# Redesigning a nanobody against an ABM domain

The target is an ABM domain-containing protein from Chloroflexota.

Target sequence: MIARIWRGILRVNVSEDYLRHLGESVIPAYRAAEGNQSIHILLDAQGEFVTILLLSFWESRAALEAFRDPHKLASEAATVYEVAAAEKAAGA

Starting nanobody, numbered sequentially along the chain: DVQLQESGGGLVQAGGSLRLSCAASGSILRFNELGWWRQAPGKEREFVARILLPPYIKLADSVKGRFTISIDSAENTLALQMNRLKPEDTAVYYCFADNRNQYWGQGTQVTVSS

Structure prediction before any mutation:
């Protein structure tokens, strides 16, 4: 299982528009993608800024690489991780 | 420290087109907001277009259908394509970038003659 974390920082006055865009266009694209297991929007508002995390889980790296990601233009803001939970501990 | 430099302004007849470019001294993709604002004589600076990164585009109502904002990552530039220009579009156009610090270009004059 693969996790991908995208992180962005926006000013509060533009974050509402962006969050609406995420819900109407981006989230449906993730949920429709083959091999996507889940997608989460996490928020941390501090003063004038909102940090937005887009956390997604995928069956495999191949599934993630096949995904036509609407965020590909800013892919350097995303990091991909192996999930080290029970799946790594299952082989004894 | 980021420096922004606009180019492509000038004089154009009504109905014509211009393409503005904004070059950045650092990677333009490090910003979460990029945009264009304009200021006509005697008026406050007003919003024209923005692109949030990852990409989400918003245009002012007065320019929808006529202006297009885009990023050329290979050239490291933000662009504004302005079509069907009107005299009301006459202004100094400013490039804008934001990543917790706000950066503004020096501005480029666009003059649309009737």
């Amino acid at each position: 299982m693969i996790a991908r974390i995208w992180r962005g920082i926006l000013r509060v006055n533009v974050s509402e528009d962006y969050l609406r865009h995420l819900g109407e266009s981006v989230i449906p694209a993730y949920r429709a993608a083959e091999g996507n297991q889940s997608i989460h929007i996490l928020l941390d508002a501090q003063g004038e800024f909102v940090t937005i995390l887009l956390l997604s889980f995928w069956e495999s790296r191949a599934a993630l690489e096949a995904f036509r990601d609407p965020h590909k233009l800013a892919s350097e803001a995303a990091t991909v991780y192996e999930v080290a939970a029970a799946e790594k501990a299952a082989g004894a | 420290d980021v420096q922004l430099q606009e180019s492509g302004g000038g004089l154009v007849q009504a109905g014509g087109s211009l393409r503005l470019s904004c070059a950045a001294s650092g990677s333009i993709l490090r910003f979460n907001e990029l945009g264009w604002w304009r200021q006509a004589p005697g008026k406050e600076r007003e919003f024209v277009a923005r692109i949030l990164l990852p990409p989400y585009i918003k245009l002012a109502d007065s320019v929808k259908g006529r202006f297009t904002i885009s990023i050329d990552s290979a050239e490291n530039t933000l662009a504004l394509q302005m079509n069907r220009l009107k005299p009301e579009d006459t202004a100094v156009y400013y490039c804008f970038a934001d990543n917790r610090n706000q950066y503004w270009g020096q501005g480029t004059q666009v003059t649309v003659s009737s």

Every structure and binding outcome here comes from computation, and none from experiment.

1. The first candidate combines p.Arg50Lys, p.Leu53Phe and p.Tyr56Lys in the binder's CDR2. Arg50 rests on target Val14, Leu53 grazes target Trp6, Leu73 and Ala74, and Tyr56 lies against target Asp17, Tyr18 and His21. Compared with the parent sequence, the best design so far, the predicted outcome is a loss. No reliable pose emerges. Losing the tyrosine's broad ring may matter, but the three changes cannot be separated.

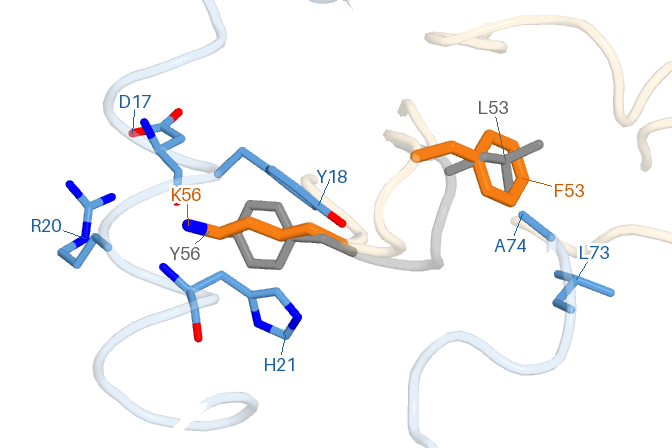
p.Tyr56Lys and p.Leu53Phe are overlaid on the parent pose near target Asp17, Tyr18, His21 and Leu73, with old side chains gray, new ones orange and target residues blue. Throughout, dashed lines are the polar contacts of just the one model drawn; only those that persist from model to model count as bonds in the text.

2. Next is p.Leu29Phe, at a CDR1 position with no steady target contact. The computed call: no difference. The new ring reaches target Leu73, but this peripheral contact apparently adds little, and the parent sequence stays.

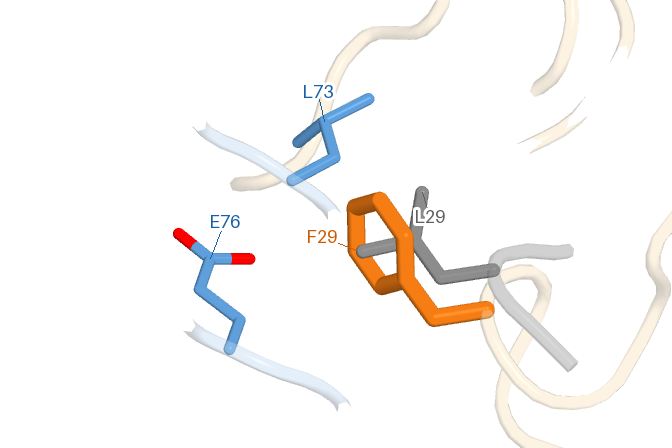
p.Leu29Phe is shown with target Leu73 and Glu76.

3. This candidate pairs p.Leu29Ile, at the same free position, with p.Tyr56Arg, which replaces the ring lying on target Asp17, Tyr18 and His21. It is expected to bind less tightly than the parent sequence. Its placement on the target is uncertain. A flexible cation may be a poor stand-in for tyrosine even beside an aspartate, though Ile29 could also contribute.

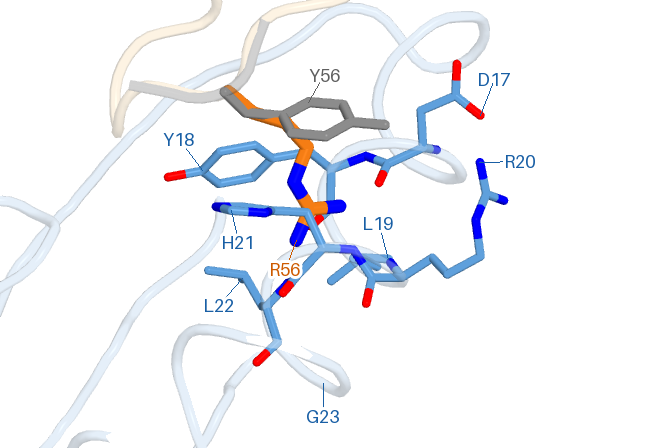
p.Tyr56Arg is overlaid on the parent pose beside target Asp17, Tyr18 and His21.

4. In CDR1, p.Asn32Phe and p.Glu33Trp arrive together. Asn32 sits against target Ile9 and hydrogen-bonds to its backbone, while Glu33 brushes target Val14. This variant is predicted to bind worse, and it has no dependable pose. Phenylalanine's side chain cannot make that hydrogen bond, and two large rings may crowd the target's strand.

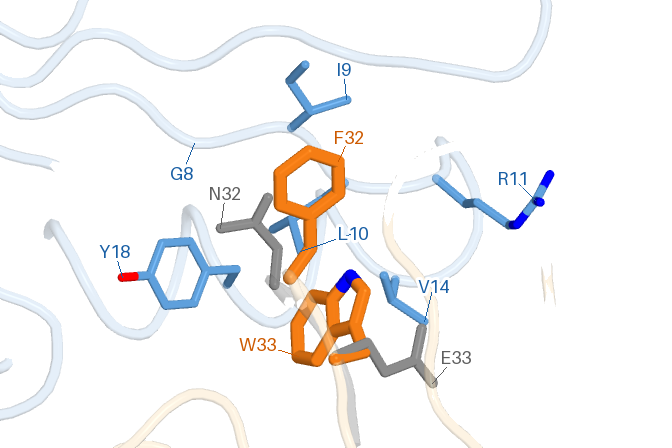
p.Asn32Phe and p.Glu33Trp are overlaid on the parent pose near target Ile9, Leu10, Arg11 and Val14.

5. Consider p.Tyr56Met, which alone replaces the ring against target Asp17, Tyr18 and His21. It leaves predicted binding about the same and is not kept. Methionine might supply some of the same nonpolar surface, but the pose is too uncertain to show this.

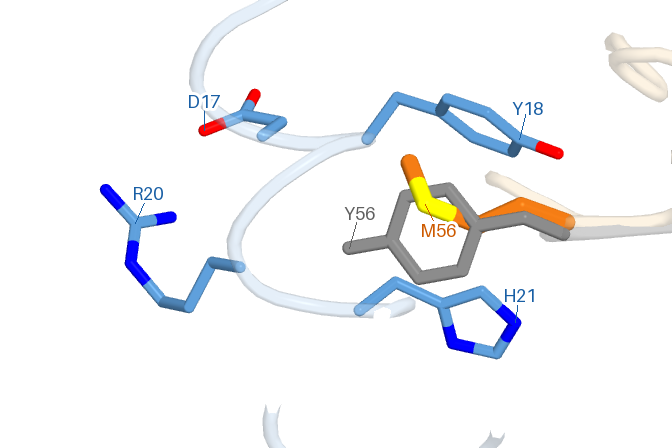
p.Tyr56Met is shown with target Asp17, Tyr18, Arg20 and His21.

6. In CDR3, p.Asp98Leu removes an acid that leans on target Arg11 and forms a salt bridge with it. The takeaway is that predicted binding holds steady. Leu98 packs against target Arg11 and Phe49, and binder Glu33 takes over the salt bridge, while binder Arg100 and Gln102 each give up a contact. These exchanges may cancel out, and the parent sequence stays.

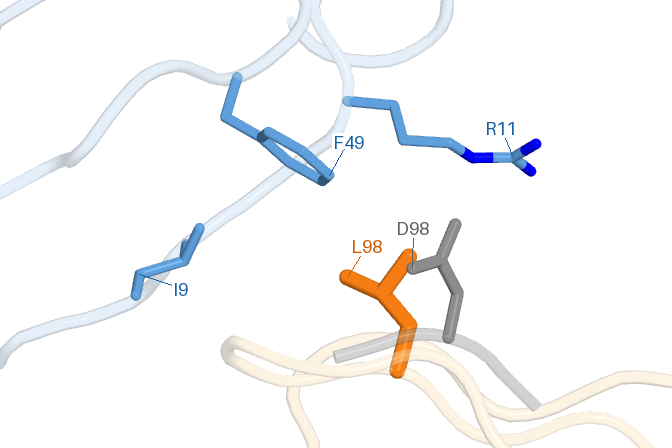
p.Asp98Leu is shown with target Ile9, Arg11 and Phe49.

7. Here p.Arg50Ser, p.Leu53Met and p.Arg100Pro come together. Arg50 contacts target Val14, Leu53 skims target Trp6, Leu73 and Ala74, and Arg100 in CDR3 lies on target Ile9 and Phe49. Against the parent sequence, the modelled outcome is a wash. Ser50 loses touch and Met53 makes only light contacts, while Pro100 keeps Phe49 and adds a backbone hydrogen bond to target Arg11. The salt bridge from binder Lys58 to target Asp17 disappears. Gains and losses seem to balance, and nothing carries forward.

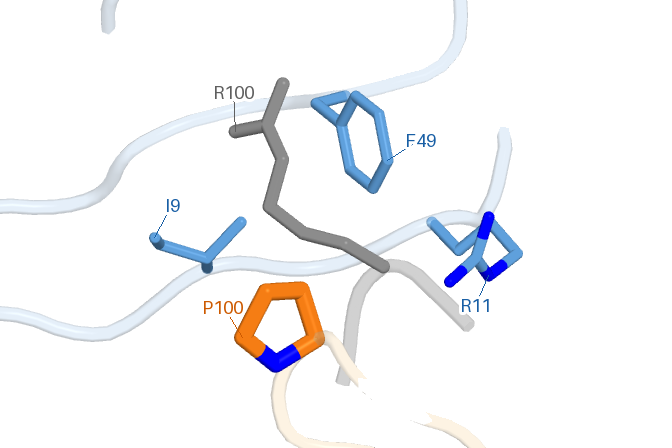
p.Arg100Pro is shown with target Ile9, Arg11 and Phe49.

8. The substitution p.Pro55Ser changes a CDR2 proline that rests on target Leu73. The predicted call: no difference. Ser55 hydrogen-bonds to target His21 and touches target His71, while binder Pro54 picks up Leu73. A small polar group evidently fits, but offers no clear advantage and is not adopted.

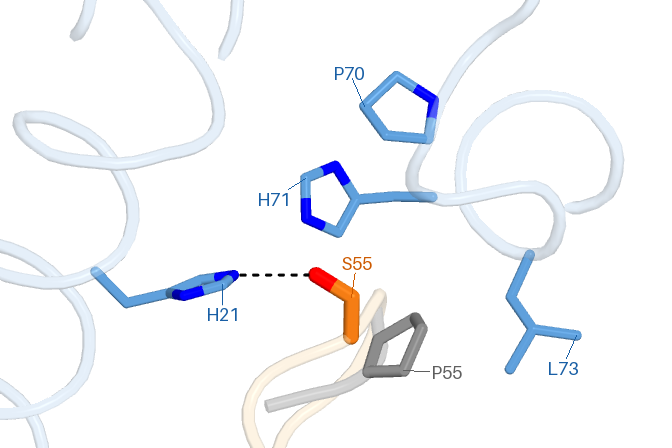
p.Pro55Ser is shown with target His21, Pro70, His71 and Leu73.

9. With p.Ser27Tyr, a large side chain enters a CDR1 position that has no stable contact. The variant is expected to bind about as well as the parent sequence, which remains in place. Tyr27 hydrogen-bonds to target Glu76, but a bond at the rim may be worth little more than the bonds to water it replaces.

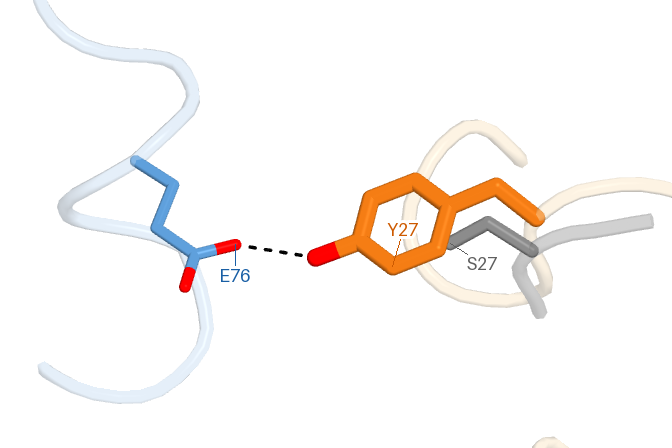
p.Ser27Tyr is shown with target Glu76.

10. This candidate joins p.Pro55Asp and p.Asp98Thr. Pro55 sits on target Leu73, and Asp98 pairs with target Arg11. The variant is predicted to bind better and becomes the parent sequence. Asp55 hydrogen-bonds to target His21, and Thr98 stays against Arg11 while binder Glu33 supplies the salt bridge. A carboxylate may suit the histidine better than serine's hydroxyl does, although this pairing does not isolate either substitution.

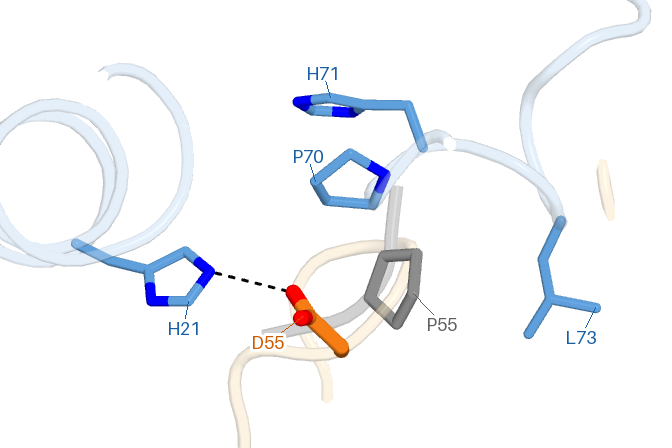
p.Pro55Asp is shown with target His21, Pro70, His71 and Leu73.

11. Now take p.Leu29Ser, p.Pro54Ala and p.Arg100Gly. In the current parent sequence, Leu29 grazes target Leu73 and Glu76, Pro54 lies on target His71 and Leu73, and Arg100 sits near the like charge of target Arg7. Together they help predicted binding, and all three carry forward. Ser29 and Ala54 make no steady contacts, and Gly100 only brushes target Phe49. The pose shifts, however, settling binder Leu53 onto target Trp6, Gly8 and Leu10. Less bulk and less repulsion may allow a better seat, though no single change can claim the credit.

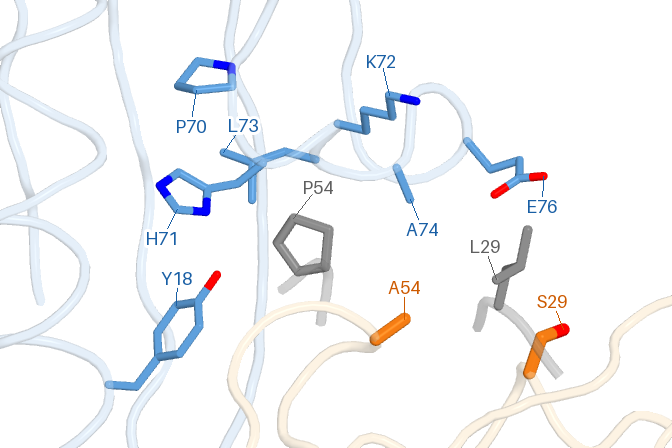
p.Pro54Ala and p.Leu29Ser are shown with target Tyr18, His71, Leu73 and Glu76.

12. The substitution p.Thr98Asp returns the original acid to the spot where threonine touches target Arg11. The takeaway is that predicted binding improves, making this the new parent sequence. Asp98 reclaims the salt bridge from binder Glu33, Gly100 gains a backbone hydrogen bond to Arg11, and Gln102 packs against it. Binder Arg50 also no longer sits close to that positive charge. Leucine at 98 matched aspartate in the starting design, so the acid's advantage may depend on these new surroundings.

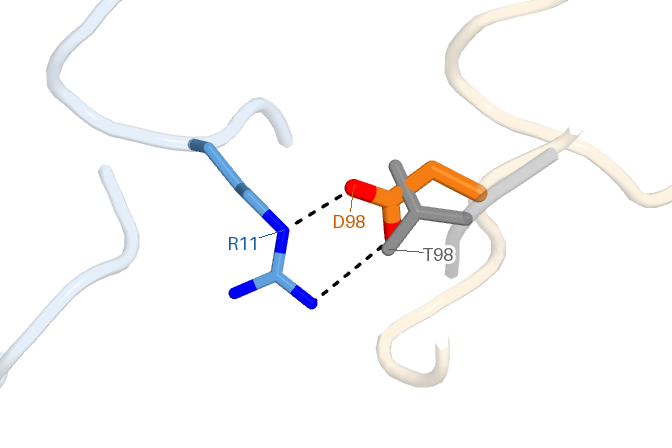
p.Thr98Asp is shown with target Arg11.

13. Next come p.Arg50Lys, p.Asp55Tyr and p.Gly100Ser. Arg50 touches target Val14, and the Gly100 backbone bonds to target Arg11. Asp55 now hydrogen-bonds to target Tyr18 and His21 while nestling against His71 and Leu73. Relative to the parent sequence, the predicted outcome is a large loss. Tyr55 keeps the His21 bond and reaches target Val26 and Pro70, but loses Tyr18. Lys50 makes only a faint contact, and Ser100 lacks the backbone bond. Any of these could contribute.

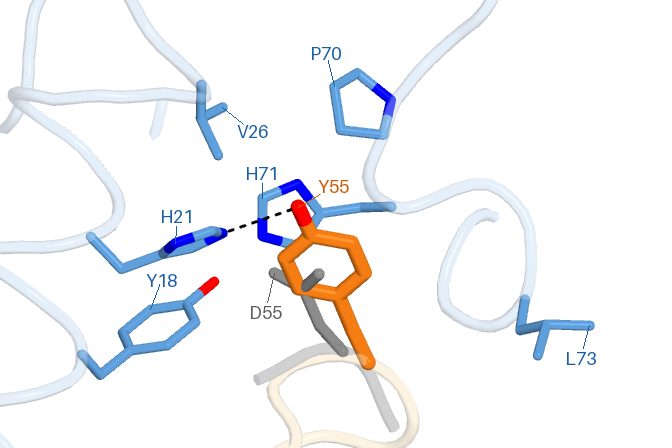
p.Asp55Tyr is shown with target Tyr18, His21, Val26, Pro70, His71 and Leu73.

14. In CDR2, p.Leu52Gln replaces a leucine set among target Leu10, Val14 and Tyr18. The computed call: far worse. Gln52 still touches Leu10 and Tyr18 and hydrogen-bonds to the Val14 backbone, while binder Arg50 leaves Val14 for a salt bridge with target Asp17. The new polar contacts probably cannot repay the cost of putting an amide into a hydrophobic patch.

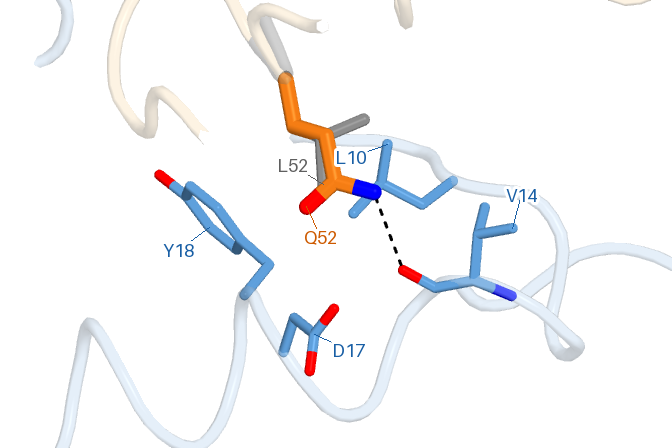
p.Leu52Gln is shown with target Leu10, Val14, Asp17 and Tyr18.

15. On its own, p.Asp55Val replaces the carboxylate bonded to target Tyr18 and His21. The variant is expected to bind much less tightly than the parent sequence. Val55 retains only a contact with target His71. Valine is close to aspartate in size but its side chain cannot hydrogen-bond, which suggests that this site needs polar chemistry as well as fit.

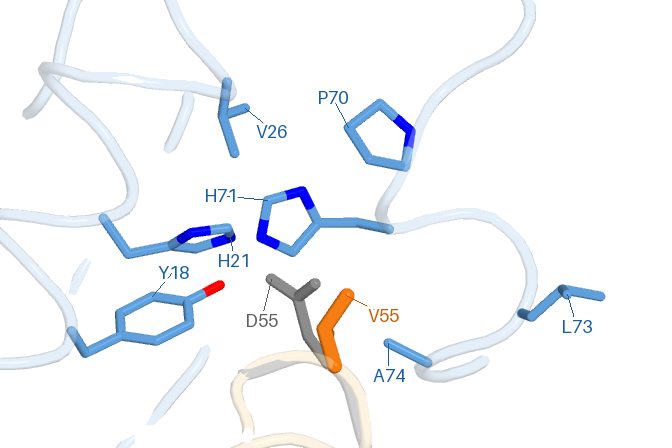
p.Asp55Val is shown with target Tyr18, His21, His71 and Leu73.

16. This candidate combines p.Asn32Ser and p.Tyr56Pro. Asn32 bonds to the backbone of target Ile9, and Tyr56 covers target Asp17, Tyr18 and His21. The variant is predicted to bind far worse, with no trustworthy pose. Serine may be too short to reach the strand, and proline both removes the aromatic face and constrains the loop. Either could be responsible.

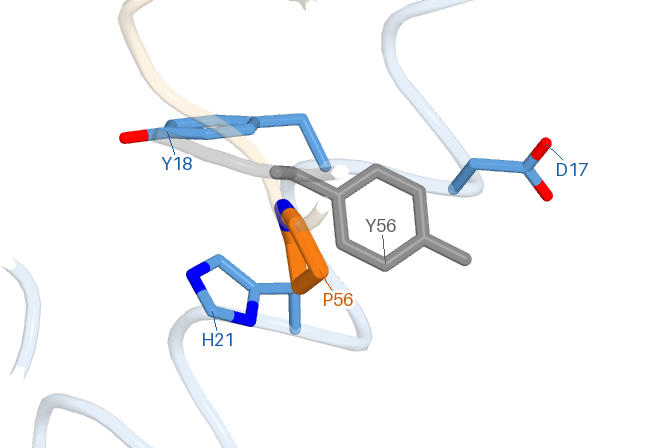
p.Tyr56Pro is overlaid on the parent pose beside target Asp17, Tyr18 and His21.

17. Consider p.Leu53Val, which shortens a side chain lying across target Trp6, Gly8, Leu10 and Tyr18. It hurts predicted binding badly. Val53 keeps these contacts except for Gly8. Glycine has no side chain, so leucine may be filling a hollow that valine cannot reach, though the visible change is small for so large an effect.

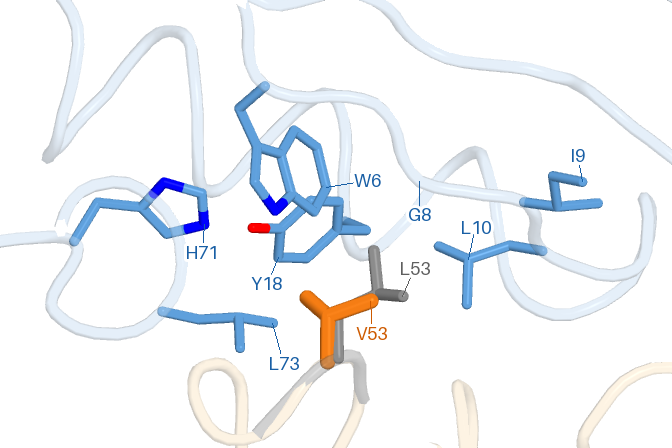
p.Leu53Val is shown with target Trp6, Gly8, Leu10 and Tyr18.

18. With p.Asp55Arg, a long, positive side chain replaces the acid bonded to target Tyr18 and His21. The takeaway is that predicted binding deteriorates sharply. Arg55 makes neither hydrogen bond and only skims target His71, Lys72 and Leu73. Its length and charge both seem ill suited to a site that accommodates a compact hydrogen-bond acceptor.

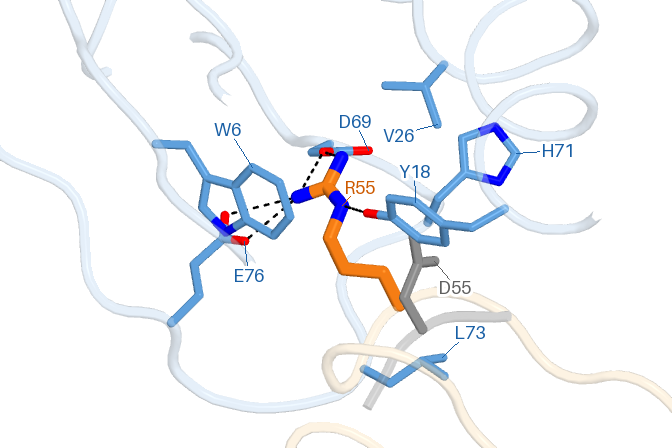
p.Asp55Arg is shown with target Tyr18, Val26, His71 and Leu73.

The best design overall is candidate 12, which differs from the start by p.Leu29Ser, p.Pro54Ala, p.Pro55Asp and p.Arg100Gly. It is predicted to bind far better than the starting nanobody, and its modelled interface is a confident one.

Final sequence: DVQLQESGGGLVQAGGSLRLSCAASGSISRFNELGWWRQAPGKEREFVARILLADYIKLADSVKGRFTISIDSAENTLALQMNRLKPEDTAVYYCFADNGNQYWGQGTQVTVSS

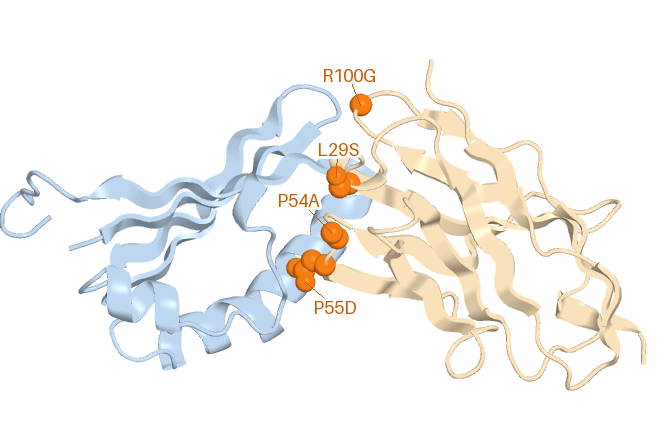
The whole final complex is shown with the target pale blue, the binder pale orange and the side chains that differ from the start as orange spheres.

The predictions favor a binder whose CDR2 combines hydrophobic packing with a well-placed acid. Leu52 covers target Leu10, Val14 and Tyr18, Leu53 reaches across target Trp6, Gly8 and Leu10, and Asp55 hydrogen-bonds to target Tyr18 and His21. These positions have the clearest support, since single substitutions at each cause large predicted losses.

Around that core, the favored design holds target Arg11 with an acid at 98, the backbone of Gly100 and the side chain of Gln102. Asn32 bonds to the backbone of target Ile9, Tyr56 lies on the target helix bearing Tyr18 and His21, Arg50 touches target Val14, and Lys58 pairs with target Asp17. The case for keeping Asn32 and Tyr56 rests on combined substitutions, and methionine at 56 appears tolerated, though with an uncertain pose. Small residues at 29, 54 and 100 are favored as a group.

The predictions argue against a polar residue at 52, a shorter one at 53, and a nonpolar or long, positive one at 55 in place of the acid. More tentatively, they discourage positive charge or proline at 56 and paired aromatic rings at 32 and 33. Extra rim contacts from positions 27 and 29 bring no clear predicted benefit.